The target was protein FAM136A from Oppiidae.

Target sequence: MASEAQTRVQKCFHDLMNDLDKSCMRRIQGEMHRCAAQCCDRTDLSMEGNHECISKCSQPLQTAQAYVEREVNGFQDRIERCVLSCQDGIKDKIGAQTTDDQMKGFTTQFESCVVKCVDTHIGLMPNMLSKMKEFIKKGSYN

Starting minibinder sequence: MSEPFRKVANAIAEEGITSREELAEAIREVAEEEGPSPSLRELLSIVTSAKSKMDLMKAALLTDNPNIVLVLAHFLVFAYNEDN

Predicted structure:
């Protein structure tokens, strides 16, 4: 049961990253390799000139990878803030007179709130994927 | 989440950790690598002293350390499998 939830989240993330790779990131990677091959074909370049030529070829992929990393980290941060908000909201209900039975109820409410955070954000993954594809295709990373 | 706690969370997923005992060992390994800290010691104490999922979830609800909240909530919702 817990392992089934773990598998679902892992599969969703894997499918997202695989889709991003096939839809746009691999094309950029291929352009990088073709660029590097063209550098190597230039007989007028010194050894150092060739290394610099090749180094510049990686910049579009590195920029796209950095953008993806920022988006994924931002998404992770939103989930974490949701969980912490669950804690804050329920801790506000706890007082000196809270009974053991009330505490069990609050603890169950906290668990339910955390599960809802996760389910809601899994539902937003397609939106995040669509946004990343659009920005990468347009080159609008800023 | 701070780097030592991120390492604990990553270990849960990568190593398939499902028990309190396995989690305690992962915390010890991270503490050995990164150097001990009061926060990792607090997390370890919570994990080793808990007798049930309810104990851990209650600790996650009550702690003032957001890193501990996030690691425990992650473990409890996604990985924990009661061994009894």
């Amino acid at each position: 049961m817990a392992s089934e939830a773990q598998t679902r989240v892992q599969k969703c993330f894997h499918d997202l990253m695989n889709d991003l790779d096939k839809s746009c990131m691999r094309r950029i990677q291929g352009e990088m390799h073709r660029c590097a091959a063209q550098c190597c074909d230039r007989t007028d370049l010194s050894m150092e000139g060739n290394h610099e030529c090749i180094s510049k070829c990686s910049q579009p992929l590195q920029t796209a990878q950095a953008y993806v990393e920022r988006e994924v980290n931002g998404f992770q941060d939103r989930i974490e803030r949701c969980v912490l908000s669950c804690q804050d909201g329920i801790k506000d209900k706890i007082g000196a007179q809270t009974t053991d039975d009330q505490m069990k109820g609050f603890t169950t409410q906290f668990e339910s709130c955390v599960v809802k955070c996760v389910d809601t954000h899994i539902g937003l993954m397609p939106n995040m994927l669509s946004k990343m594809k659009e920005f990468i295709k347009k080159g609008s990373y800023n | 989440m701070s780097e030592p706690f991120r390492k604990v969370a990553n270990a849960i997923a990568e190593e398939g950790i499902t028990s309190r005992e396995e989690l305690a060992e992962a915390i010890r390994e991270v503490a050995e690598e990164e150097g001990p800290s009061p926060s990792l010691r607090e997390l370890l104490s919570i994990v080793t002293s808990a007798k049930s999922k309810m104990d851990l979830m209650k600790a996650a609800l009550l702690t003032d350390n957001p890193n501990i909240v996030l690691v425990l909530a992650h473990f409890l919702v996604f990985a924990y499998n009661e061994d009894n």

Every structure and binding effect described here was predicted by computation rather than measured.

In trial 1, with M1L and V77L made in the binder, predicted binding went down. The binder's M1 had rested against the target's E80, which leucine hardly reached, and the salt bridge from binder R6 to E80 disappeared. Position 77, in helix 5, still packed on target V114 and V115. The starting design remained the reference.

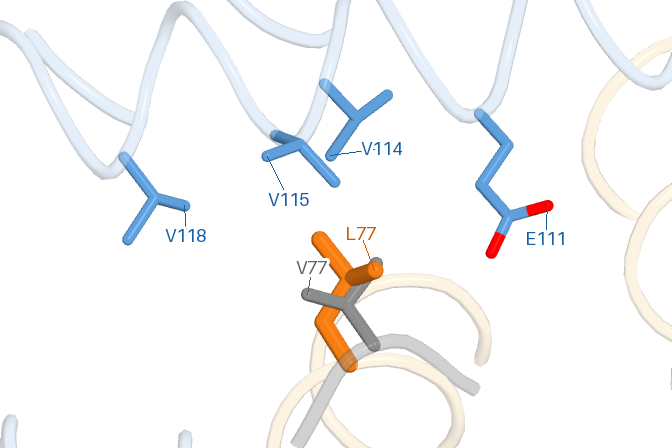
V77L near target E111, V114, V115 and V118, with the old side chain gray, the new one orange and target residues blue. Only one of the repeated predictions is pictured each time, with dashes for its possible hydrogen bonds; only those that persist from model to model count as bonds in the text.

The K58A and V77L mutant of trial 2 was expected to bind about as well as the reference, which was kept. Shortening helix 4's K58 removed its contact with target M103. L77 held target V114, left V115 and made a backbone hydrogen bond to Q6. The R6 bridge vanished again, suggesting that it was dispensable.

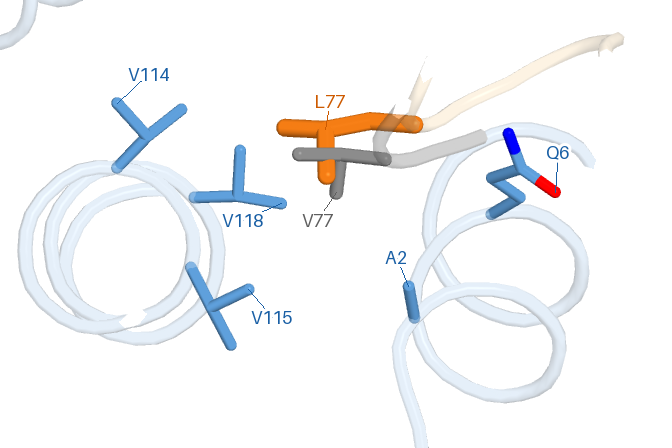
V77L among target A2, Q6, V114, V115 and V118.

Trial 3's variant, M57W with A60L, was probably a stronger binder than the reference. Both substitutions lay in helix 4. W57 kept methionine's packing on target T107 and F110 but left E111, while L60 preserved a backbone hydrogen bond to target Q87 and newly reached F110. More hydrophobic bulk around that aromatic ring plausibly helped, though neither substitution was tested alone. This design became the reference.

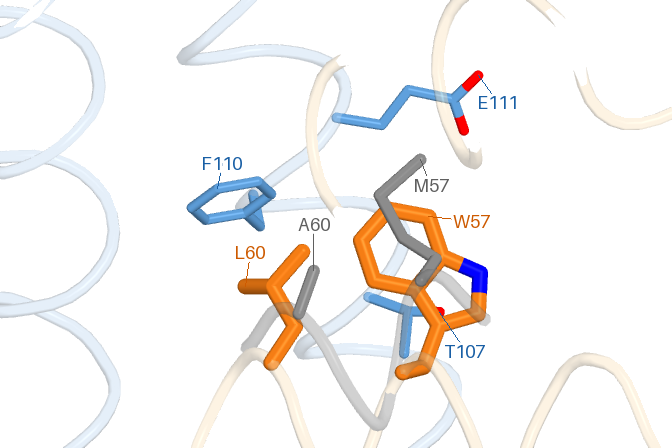
M57W and A60L beside target T107, F110 and E111.

After L61W and D64K in trial 4, predicted binding was greatly reduced, and no reliable pose emerged. The binder's L61 had nestled among target I90, I94, F106 and F110, where tryptophan may have been too large. Its loop residue D64 had paired with target K91, which a lysine would tend to repel. Either could explain the result.

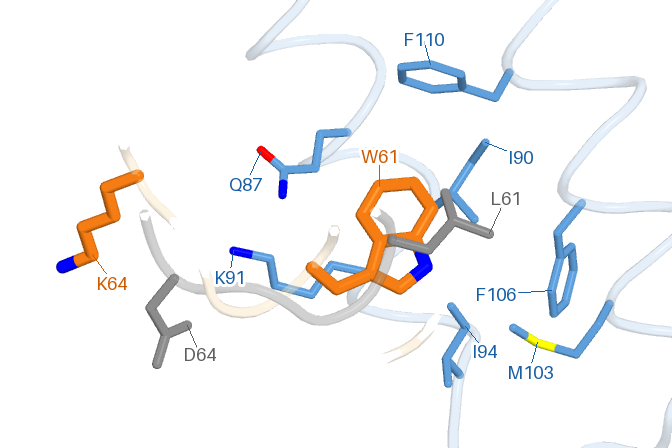
L61W and D64K with target Q87, I90, K91, I94, M103, F106 and F110.

The modelled interface for I17W and L70Y, trial 5, was much worse than that of the reference. Loop position 17 had no lasting target contact with either residue. In helix 5, L70 had covered target E80, V83 and L84, whereas tyrosine retained only E80. The binder shifted, perhaps because the ring did not fit that surface.

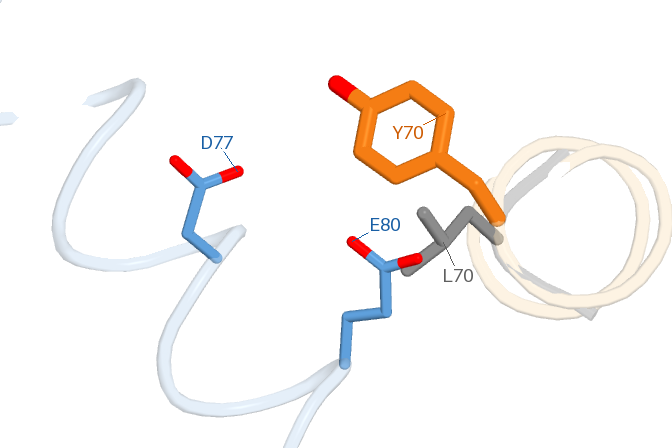
L70Y near target D77 and E80, with the old binder overlaid on the new pose.

With A13E and L61D in trial 6, computed binding fell sharply and the binder could not be placed with confidence. A13, in helix 1, had only grazed target Q10. The likelier cause was aspartate at 61, since burying a charge in leucine's hydrophobic site is costly.

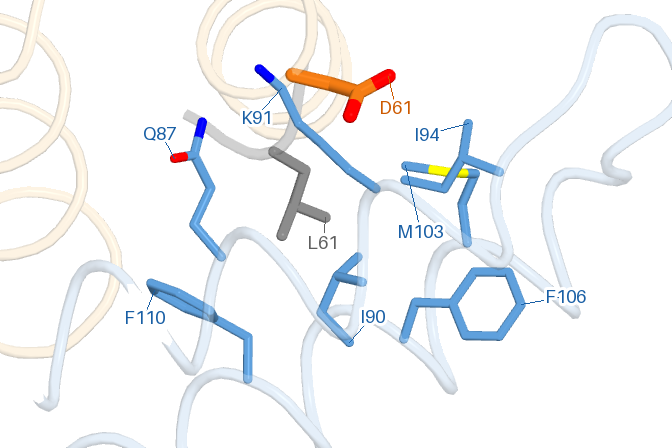
L61D with target Q87, I90, K91, I94, M103, F106 and F110.

In trial 7, making W57I and N67D lowered predicted binding. Isoleucine kept target T107 but lost F110, and binder position 67 stayed clear of the target. A restored salt bridge from binder K53 to target E111 did not compensate, which suggested that tryptophan's reach to F110 mattered.

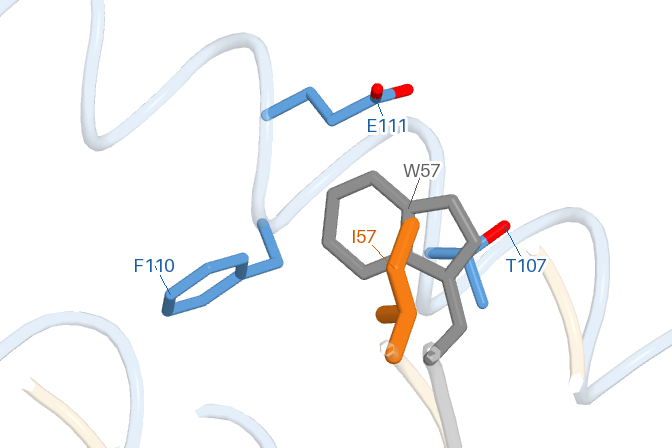
W57I beside target T107, F110 and E111.

The R6Y and H74Q mutant of trial 8 was expected to bind far less avidly than the reference and had no dependable pose. Tyrosine could not replace R6's salt bridge to target E80, while binder H74 had only brushed target Q6. Because that bridge had gone harmlessly in trial 2, these contacts did not explain so large a drop.

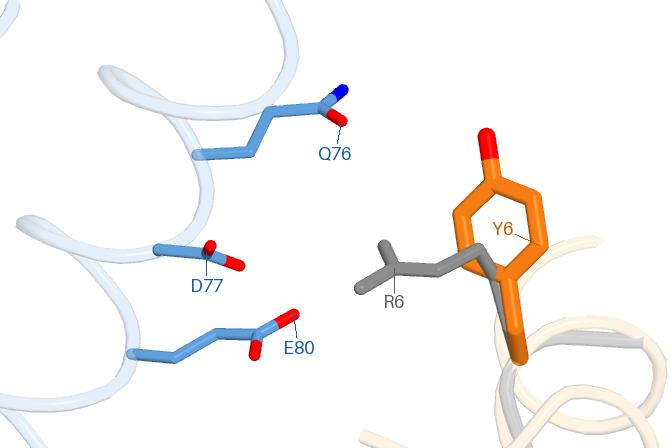
R6Y near target Q76, D77 and E80, with the variant overlaid on the earlier design's pose.

Against the reference, trial 9's L60E and D64Q variant was probably a much weaker binder, again without a credible pose. Glutamate put a charge where leucine had met target F110, and glutamine removed the charge that had paired with target K91. Both were plausible liabilities.

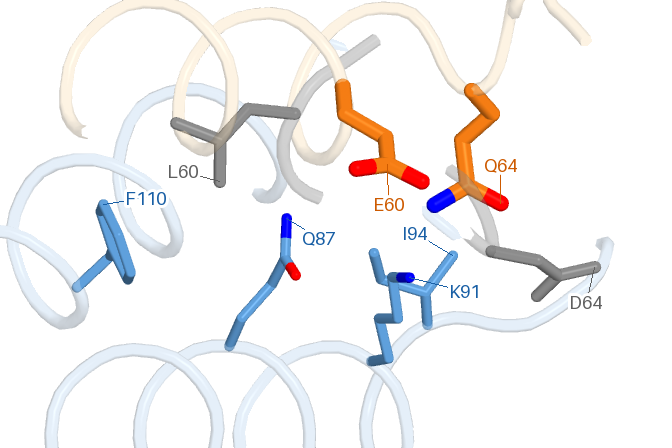
L60E and D64Q with target Q87, K91, I94 and F110.

Binding after R41E and P66E in trial 10 was reduced, according to the prediction. Position 41, in helix 3, made no stable target contact. Glutamate at 66 still touched target L84, as proline had, but the binder moved and its M1 and R6 lost target E80. Proline may have suited both the start of helix 5 and its nonpolar neighbor better.

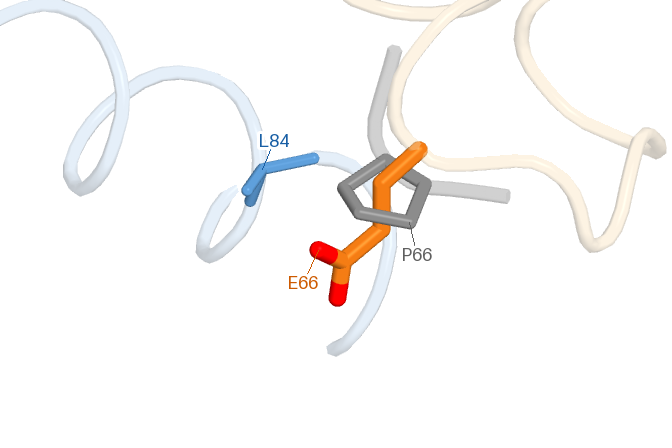
P66E beside target L84.

For K58I and L70M in trial 11, the predicted interface was poorer than the reference's. I58 still met target M103, and M70 still covered target E80, V83 and L84. Binder M1's packing and R6's bridge at E80 were lost, but the substituted positions offered no clear explanation.

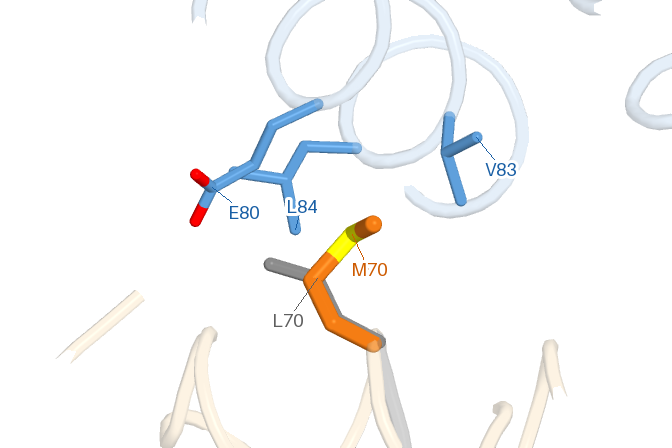
L70M against target E80, V83 and L84.

Under I12S and L61A in trial 12, modelled binding declined. Binder position 12 remained out of contact. Alanine at 61 kept target I90 but could not reach I94, F106 or F110, probably leaving the hydrophobic site underfilled. A new salt bridge between binder K58 and target D100 did not make up the difference.

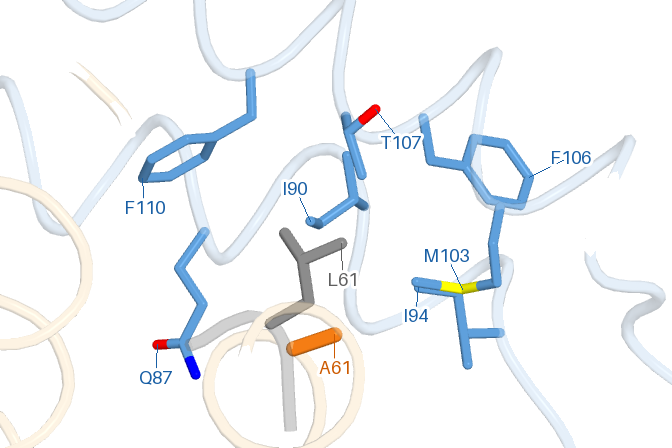
L61A with target Q87, I90, I94, M103, F106, T107 and F110.

When trial 13 introduced L60V and H74Y, predicted binding went down. Valine kept the backbone bond to target Q87 and the contact with F110, while position 74 traded a glancing touch on target Q6 for one on Q10. Binder F78 lost target V114, and M1 and R6 loosened from E80. The cause was unclear, though a shorter, β-branched residue may have served helix 4 less well.

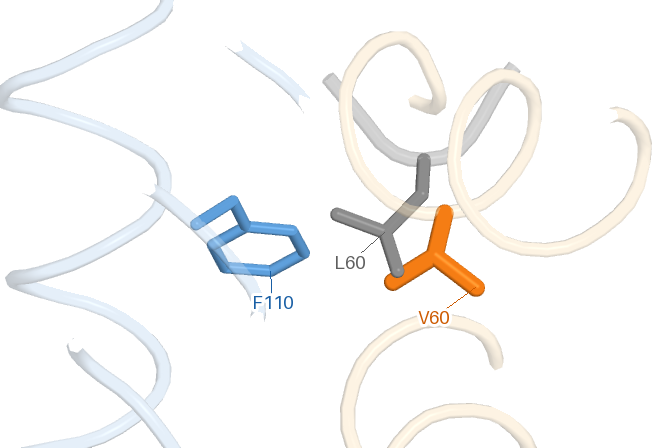
L60V beside target F110.

Trial 14's A13F and T63V mutant was expected to bind much less avidly than the reference. F13 pressed against target Q10, which alanine had scarcely touched. Loop position 63 kept its backbone hydrogen bond to target Q87 but lost the one to K91, and the pose changed. Added bulk or a disturbed loop could have been responsible.

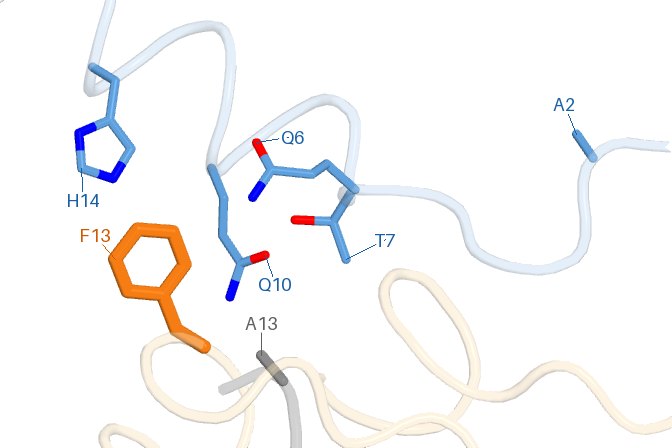
A13F near target A2, Q6, T7, Q10 and H14.

Compared with the reference, the A9K and A24K variant of trial 15 was probably the stronger binder. Position 9, in helix 1, went from no steady contact to salt bridges with target D77 and E80. K24, in helix 2, did not engage the target, so charge pairing by K9 was the likelier source of the gain. The binder also repositioned, with M1 and R6 leaving E80, K53 hydrogen bonding to target S3, and W57 reaching target A2 and V114. This design became the reference.

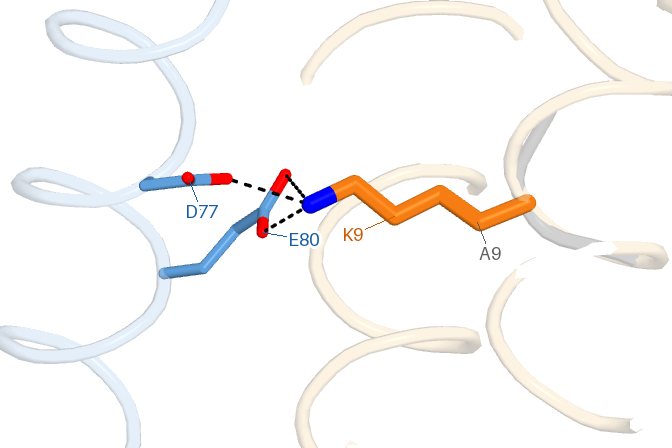
A9K with target D77 and E80, with the old binder overlaid on the new pose.

Following L60V and F75L in trial 16, computed binding was lower. Valine again retained target Q87 and F110, binder position 75 lost its faint contact with target Q6, and K9 let go of target D77. L60V had now accompanied a decline with different partners, supporting leucine at 60 without proving the case.

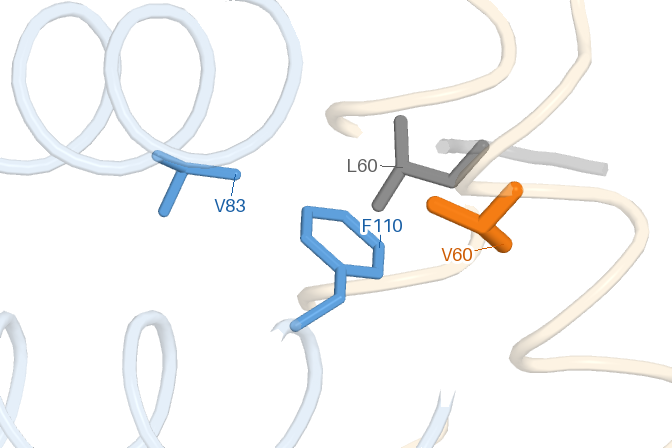
L60V near target V83 and F110.

The predicted interface for K58Y and L61M, trial 17, fell short of the reference's. Y58 packed on target M103, which lysine had only skimmed in this pose. M61 kept leucine's hydrophobic partners but lost target Q87, including the backbone hydrogen bond. The binder shifted and K9's salt bridges broke, which may have outweighed the added packing.

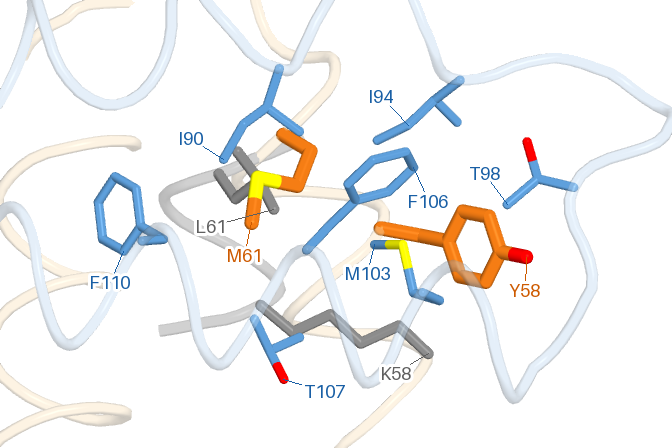
L61M and K58Y with target I90, I94, T98, M103, F106, T107 and F110.

With A13K and L62K in trial 18, predicted binding rose. Previously out of contact, binder position 13 now hydrogen bonded to target N73. K62, in helix 4, lost a backbone bond to target K91 but still packed on M103, presumably through its aliphatic stem. Binder K53 gained a bond to target Q6 and L60 reached V83, while L61 lost F106. Neither substitution could be credited alone, and the pair was carried forward.

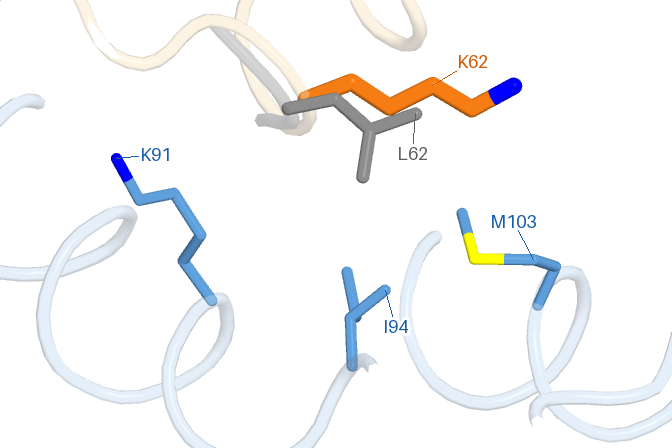
L62K near target K91, I94 and M103.

That design was the best overall, carrying A9K, A13K, A24K, M57W, A60L and L62K. It was predicted to bind far better than the starting design, with a confidently modelled interface.

Final sequence: MSEPFRKVKNAIKEEGITSREELKEAIREVAEEEGPSPSLRELLSIVTSAKSKMDLWKALLKTDNPNIVLVLAHFLVFAYNEDN

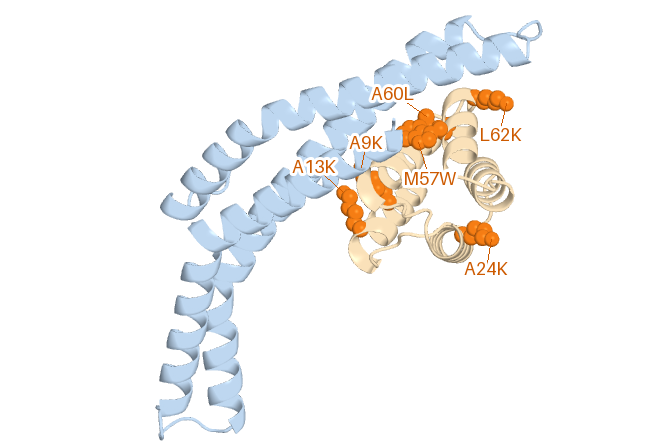
The final complex, with the target pale blue, the binder pale orange and side chains that differ from the start shown as orange spheres.

The predictions favored a hydrophobic core on binder helix 4, with tryptophan at 57 against target F110 and V114, leucine at 60 against V83 and F110, and leucine at 61 among I90, I94, M103 and F110. Helix 5 extended it, with P66, V69 and L70 on target L84 and F78 against V9, F13 and I79. Around this core, the favored design had lysine at 9 for target D77 and E80, lysine at 13 for N73, lysine at 53 for S3 and Q6, aspartate at 64 for K91, and backbone bonds from positions 60, 61 and 63 to Q87.

The predictions argued against charge at 60 or 61, smaller residues at 57, 60 or 61, tryptophan or methionine at 61, tyrosine at 70, and removing the acid at 64. Since every trial paired substitutions, each of these preferences remained an inference.